# Mutations in a minibinder against a histidine kinase-like ATPase domain

The target is a histidine kinase-like ATPase domain-containing protein from Geodermatophilaceae.

Target sequence: MHQTLWPKSPPPTVRSAVAKTQRWPLSTPGEITWLRMHLRDHILPSTGQAQTHEDDLDRLLLAFEELASNGLRHGRAPVAIALHMTAEGWLIDVVDAATDRGPIPAVDRDPAHGGLGLHLVARLCAAHGWFIDTQGKHVWAYIVRRSP

Starting binder, the first reference: EEEEEEESDDDDREELEELVELLLDILEELEKLAKDDDAKDLIKKAIALALAAQRRFRNGELNFRQLLDFYREIRDILYEAWRKRRKRRAKRQ

In silico complex, binder last:
């Protein structure tokens, strides 16, 4: 029973007038690896956010790939991932079509415990949760960007 | 003398050490629960990698990114073991 690990709640309010958003569809695990590298090498530098502490970038990239992988493994197509970038931090939002279930208690009971990556995200990110709206099921995490 | 914002790095290291310990606890439990010899062998390889990463991280030989790379290898091993296990069980059903 791991429902308390990933609470049902909307993300913190991000003022959209300041946020810059990138969004990608996801179909295969190989795309996640490519997107992580593309984000690091291309997107973040072009927005001026590559001047962040290395550890904050590593937390962002890990959380990005873990939530994306969770969506592909446990969600229902179509799956998409969005990154909202602000001066204060980053919001990762993975959307899938499985509105009949949360980001599981993947009580697969199992080696994966589903939640190994989700444990990392919960510990490394400032906030996390999931909710459902007209777009689908959202599983999200928020990483605080520390000032240099 | 002012406190600089170095505490986030120290907090991350302590948190990561605790996460590696949690990872090892989870892997050990998975080894006990594994019924297939192939899955057990893969979990043992993952445990060996996690122990090596823990030791090197404690000794200051790995930075944060390198530790996460070890985690990614371990995750891939577990994912493969689990996919093969589910495929074989479905075939037998």
């Amino acid at each position: 029973m791991h429902q308390t690990l990933w609470p049902k709640s909307p993300p913190p309010t991000v003022r959209s007038a300041v946020a810059k958003t990138q969004r990608w569809p996801l179909s295969t695990p190989g795309e996640i690896t490519w997107l992580r590298m593309h984000l690091r090498d291309h997107i973040l530098p072009s927005t001026g956010q590559a001047q962040t502490h290395e550890d904050d970038l590593d937390r962002l990239l890990l959380a990005f790939e873990e939530l994306a992988s969770n969506g592909l493994r446990h969600g229902r197509a179509p799956v998409a991932i969005a990154l909202h970038m602000t001066a204060e931090g980053w919001l990762i939002d993975v959307v899938d079509a499985a509105t009949d279930r949360g980001p599981i208690p993947a009580v697969d009971r199992d080696p994966a415990h589903g939640g190994l990556g989700l444990h990392l995200v919960a510990r490394l990110c400032a906030a996390h949760g999931w909710f459902i709206d007209t777009q689908g099921k959202h599983v999200w995490a928020y990483i605080v960007r520390r000032s240099p | 003398e002012e406190e600089e914002e170095e505490e986030s790095d120290d907090d991350d290291r302590e948190e990561l050490e605790e996460l590696v310990e949690l990872l090892l606890d989870i892997l050990e439990e998975l080894e006990k629960l594994a019924k297939d010899d192939d899955a057990k062998d893969l979990i043992k390889k993952a445990i060996a990698l996690a122990l090596a990463a823990q030791r090197r991280f404690r000794n200051g030989e790995l930075n944060f990114r390198q530790l996460l790379d070890f985690y990614r290898e371990i995750r891939d091993i577990l994912y493969e073991a689990w996919r093969k296990r589910r495929k074989r069980r479905a075939k037998r059903q």

Every structure and binding outcome described here is computed rather than measured.

## 1. R65L

As for R65L, the binder is predicted to bind worse. In the binder's third helix, R65 lies against target D58, whereas the leucine variant cannot be placed reliably. This acidic surface probably prefers a positive side chain.

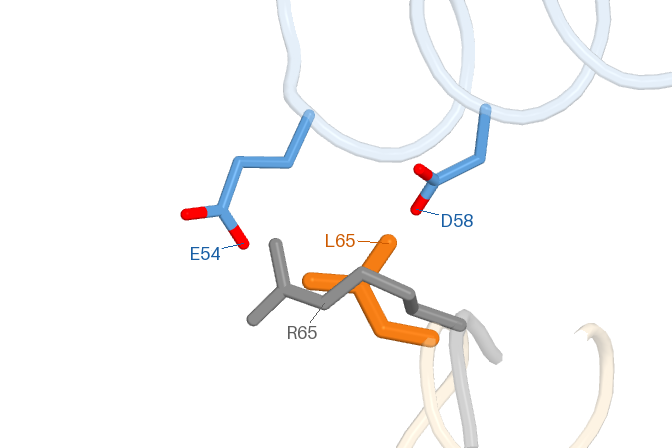
R65L overlaid on the reference pose, with the old side chain gray, the new one orange, and target E54 and D58 blue. Each close-up shows one of several predicted models, with close polar atoms joined by dashes; the description keeps to bonds found in a majority of the models.

## 2. F64Y

What F64Y does to predicted binding is weaken it greatly. The third-helix F64 rests on target D55, D58 and R59, and with tyrosine the pose becomes uncertain. The contacts do not explain why one hydroxyl costs so much.

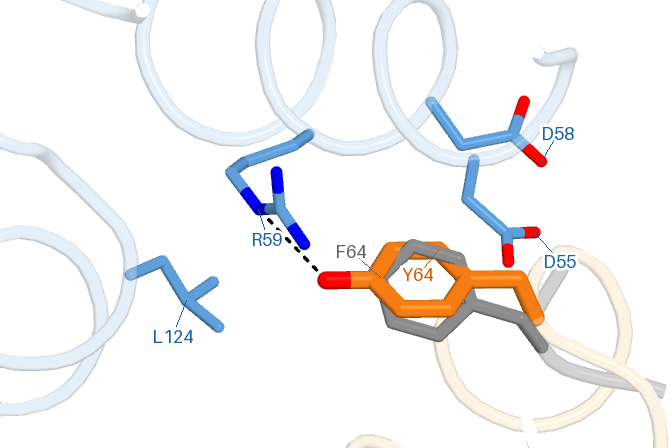
F64Y beside target D55, D58, R59 and L124.

## 3. F64R+R72W+W82S

The thing to know about F64R+R72W+W82S is that it weakens the modelled interaction. Along the third helix, R64 forms a salt bridge with target D58, W72 trades a salt bridge to target E65 for packing, and position 82 moves from target D110 to H113. The binder shifts, separating its D12 from target R59 and its L19 from target L120 and R123. These losses may outweigh the gains.

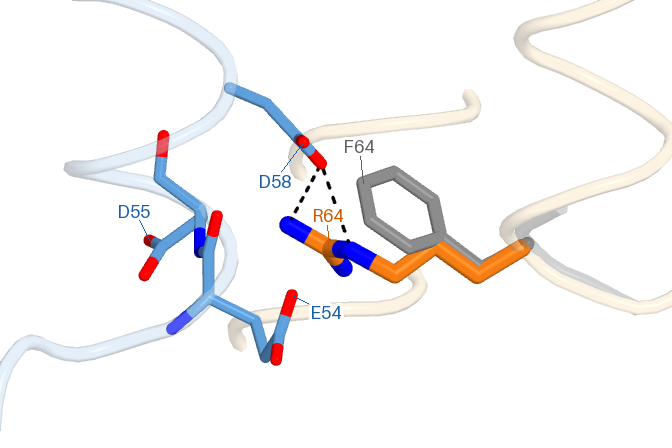
F64R near target E54, D55 and D58, with the old binder overlaid on the new pose.

## 4. L19E

In comparison to the reference, the binder carrying L19E shows a large loss of predicted affinity. In the first helix, L19 nestles against target L120, R123 and L124, while glutamate yields no dependable pose. Burying a charge beside two leucines is the likely penalty.

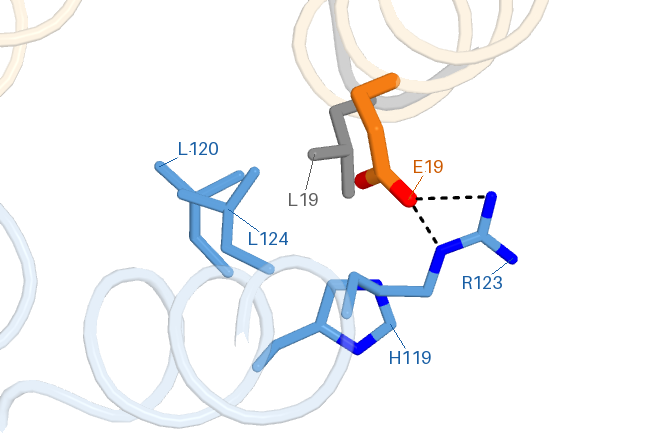
L19E beside target H119, L120, R123 and L124.

## 5. F64D

With F64D, the binder is expected to bind much worse. The ring that covers target D55, D58 and R59 is gone, and the complex is poorly defined. Aspartate plausibly both sacrifices packing and repels the target's two aspartates.

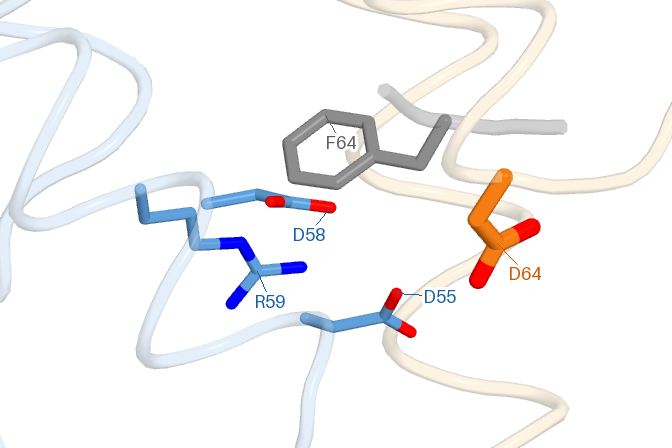
F64D near target D55, D58 and R59.

## 6. L23K+L30F+F64M

The effect of L23K+L30F+F64M is to weaken computed binding sharply. In the reference, first-helix L23 and L30 touch target L116 and P111 respectively, and binder F64 meets the acidic patch. The variant has no clear placement. A lysine facing leucine is a plausible liability, but the three effects cannot be separated.

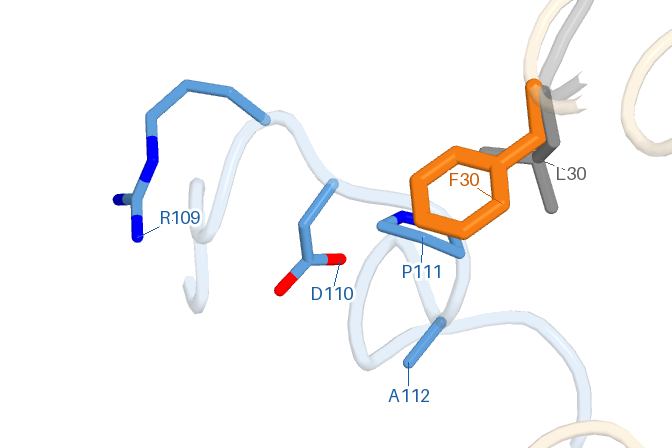
L30F overlaid on the reference pose, near target R109, D110, P111 and A112.

## 7. R65I

The main point about R65I is that it greatly weakens the predicted interaction. The arginine lying on target D58 is again removed, and again the pose is unreliable. Two aliphatic replacements now suggest that hydrocarbon alone suits this site poorly.

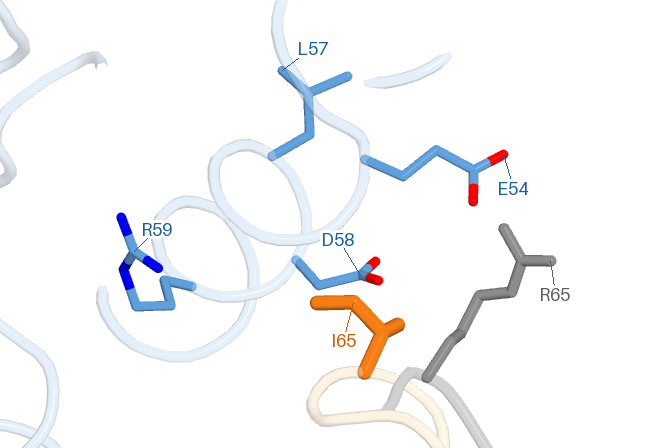
R65I overlaid on the reference pose, near target E54, L57, D58 and R59.

## 8. E15I

Relative to the reference, the E15I binder shows essentially no change in predicted affinity. First-helix E15 only grazes target R123, whereas isoleucine packs against it. Binder S8 and I26 also gain contacts with target R146 and P111, respectively. The added contacts bring no evident benefit, and the mutation is not kept.

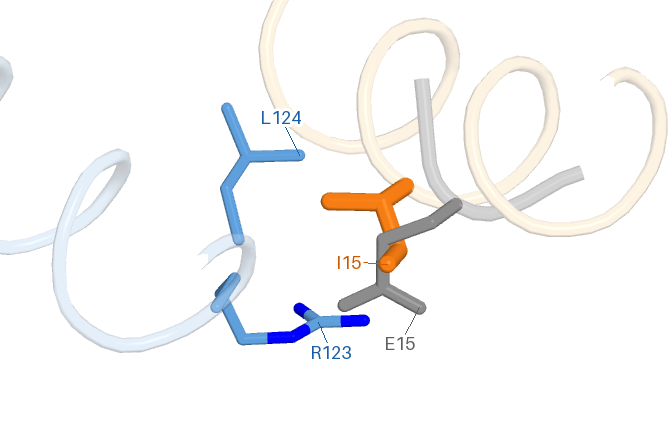
E15I beside target R123 and L124.

## 9. L23I

As for L23I, the binder ends up binding better in the prediction, and it becomes the reference. Both side chains lie against target L116, so the contacts alone do not explain the gain. Isoleucine, which branches closer to the backbone, may fit this hydrophobic surface more snugly.

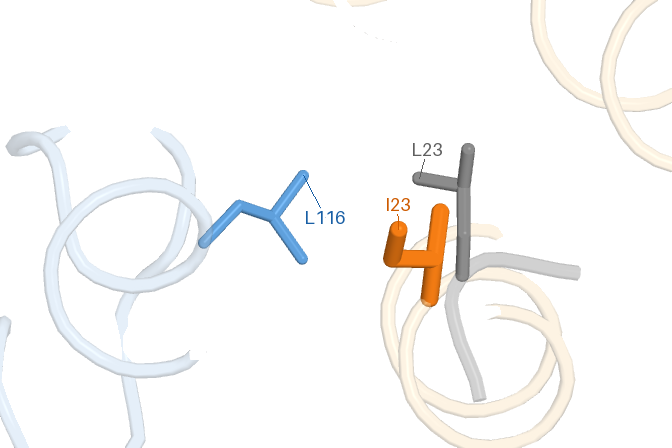
L23I beside target L116.

## 10. I23V+L68H

What I23V+L68H does to modelled binding is weaken it severely. The reference sets I23 against target L116 and third-helix L68 against target D58 and L62, but the variant's position is uncertain. Valine is shorter and histidine more polar than the residues they replace, so either could erode hydrophobic packing.

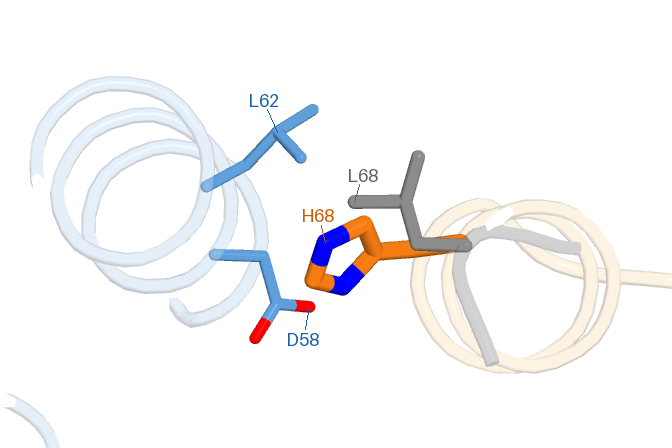
L68H beside target D58 and L62.

## 11. L19Y+I23W+R65M

The finding for L19Y+I23W+R65M is a much weaker predicted interaction. No trustworthy pose emerges. Aromatic rings may crowd target L120 and L116, where binder L19 and I23 sit, while methionine cannot form the salt bridges that R65 now makes with target E54 and D58. Any of these could contribute.

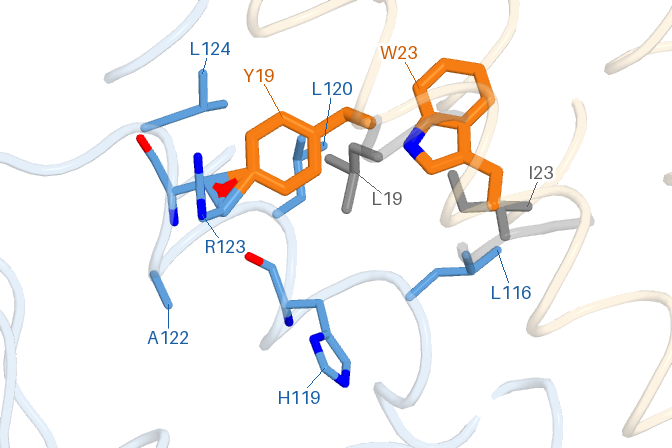
L19Y+I23W near target L116, H119, L120 and R123.

## 12. R75D

Compared with the reference, the binder carrying R75D shows a steep loss of computed affinity. Third-helix R75 pairs with target E65 and E66. Aspartate finds a salt bridge to target R73, but it also brings negative charge close to target E66, apparently a poor exchange.

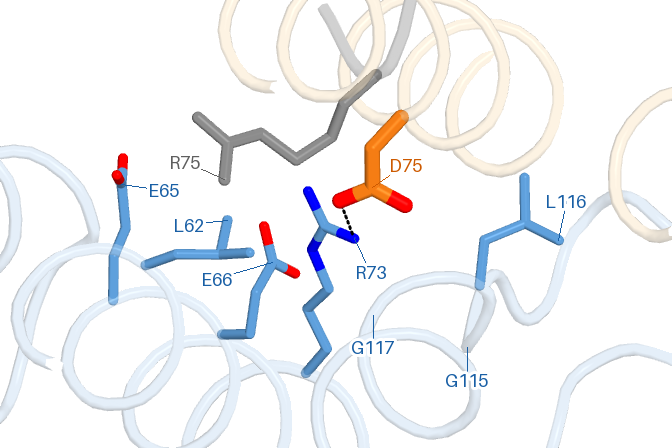
R75D near target E65, E66, R73 and L116.

## 13. R75I

With R75I, the binder is predicted to bind far worse. Isoleucine reaches target L116, but the salt bridges disappear, as does the packing of binder Y71 on target E66. Since even a neutral replacement is costly, arginine's charge pairing itself seems important.

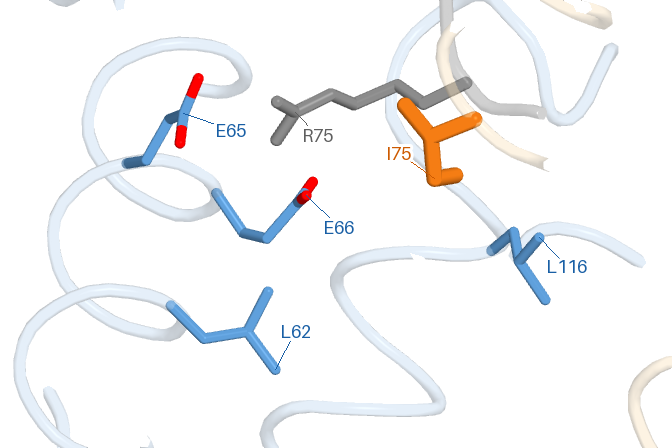
R75I near target L62, E65, E66 and L116.

## 14. F64L+Y71F+W82E

What F64L+Y71F+W82E does to predicted binding is strengthen it, and all three third-helix mutations enter the reference. L64 retains only target D55 from the ring's former partners. F71 keeps target L120 but loses tyrosine's other contacts, including hydrogen bonds to target E66 and the G117 backbone. E82 merely brushes target H113, where tryptophan covers both A112 and H113.

Elsewhere, binder R72 gains packing on target L62, and binder L78 on target L116. The helix may seat better with smaller side chains, although no single mutation can be credited.

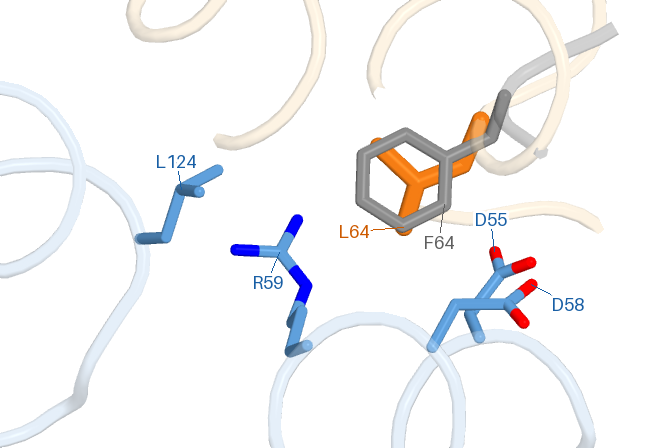
F64L beside target D55, D58, R59 and L124.

## 15. L33A+R65K+L68I

The thing to note about L33A+R65K+L68I is that it weakens the computed interaction. First-helix position 33 loses a marginal contact with target D110. K65 touches target D58 without arginine's salt bridges, and I68 no longer reaches target L124. The packing just gained by binder R72 and L78 also goes. Conserving charge and hydrophobicity is apparently not enough when shape changes.

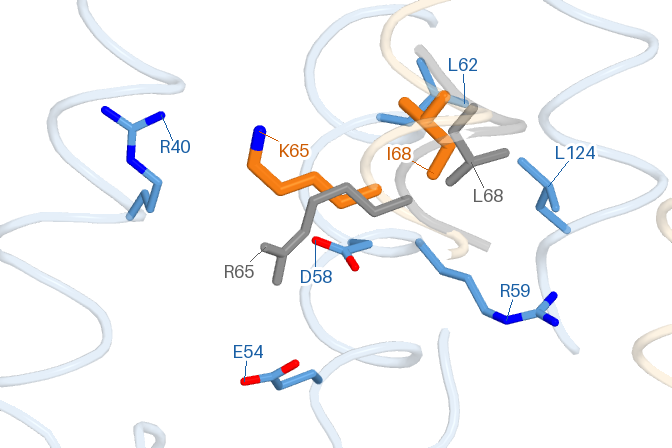
R65K+L68I near target E54, D58, L62 and L124.

## 16. R65Q

Against the reference, the R65Q binder shows a large drop in predicted affinity. Glutamine makes only glancing contact with target D58 and forms no salt bridge to it or to target E54. Polarity without charge thus seems insufficient here.

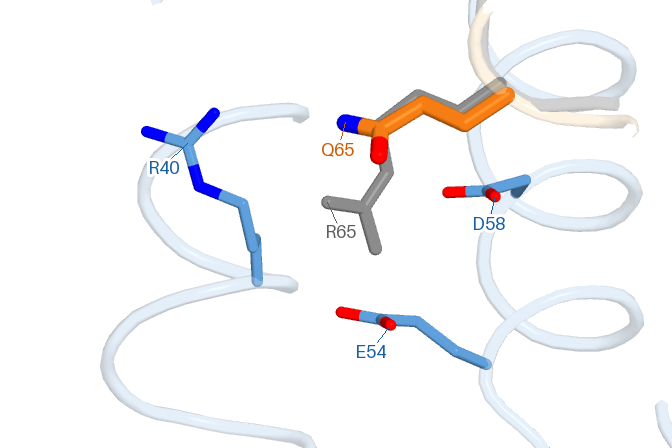
R65Q near target R40, E54 and D58.

## 17. E18D+R85L

As for E18D+R85L, the binder is modelled as binding better, and both mutations are kept. First-helix position 18 scarcely meets target R123 before or after. Late in the third helix, L85 gives up a salt bridge to target D110 and rests on the target's loop residues P111 and A112. Binder R89 takes over that bridge, and binder R86 hydrogen-bonds to the backbone of target A112. A closer fit to this loop may explain the gain, though neither mutation is tested alone.

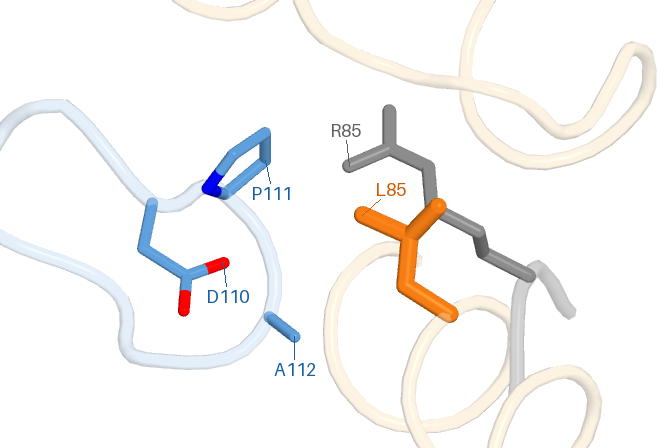
R85L beside target D110, P111 and A112.

## 18. L30E+L68I

The effect of L30E+L68I is to weaken predicted binding. Position 30 leaves target P111 for A112 and H113, and I68 again loses target L124. Binder L33 and L85 also part from target P111, suggesting that a hydrophobic cluster around the proline comes undone. The share due to each mutation is unknown.

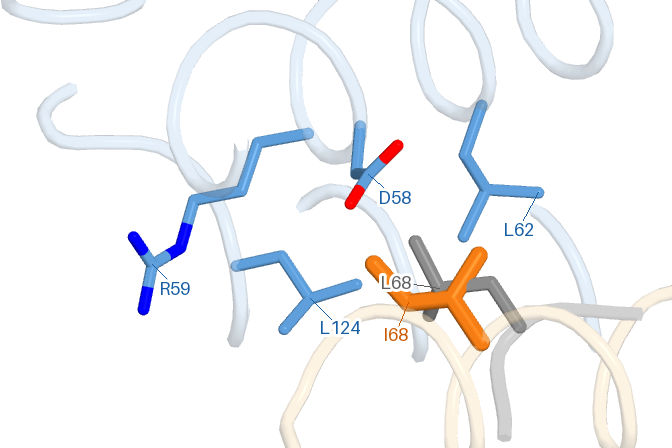
L68I near target D58, R59, L62 and L124.

## The resulting design and the target's preferences

The best design is that of trial 17, which carries E18D+L23I+F64L+Y71F+W82E+R85L and is predicted to bind far better than the starting binder.

Final sequence: EEEEEEESDDDDREELEDLVELILDILEELEKLAKDDDAKDLIKKAIALALAAQRRFRNGELNLRQLLDFFREIRDILYEAERKLRKRRAKRQ

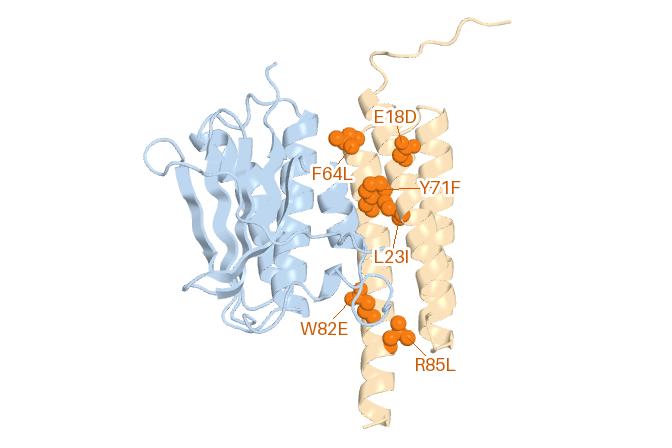
The final complex, with the target pale blue, the binder pale orange, and side chains that differ from the start as orange spheres.

The predictions favor arginine at binder positions 65 and 75, paired with target E54 and D58 and with target E65 and E66, respectively. Beside this acidic strip, they favor a hydrophobic binder face of L19, I23, L68, F71 and L78 over target L62, L116, L120 and L124. Leucine at binder position 64 belongs to the best combination, whereas tyrosine or aspartate there is strongly disfavored.

At the target's loop, the favored design surrounds P111 with binder L30, L33 and L85. Binder E82 and R86 add hydrogen bonds to the loop's backbone, and binder R89 pairs with target D110, although the evidence for this region comes only from combined mutations.

The predictions argue against replacing R65 or R75 and against placing charge on the binder's hydrophobic face. More tentatively, they disfavor large aromatics at positions 19 and 23 and any exchange of L68 for isoleucine or histidine.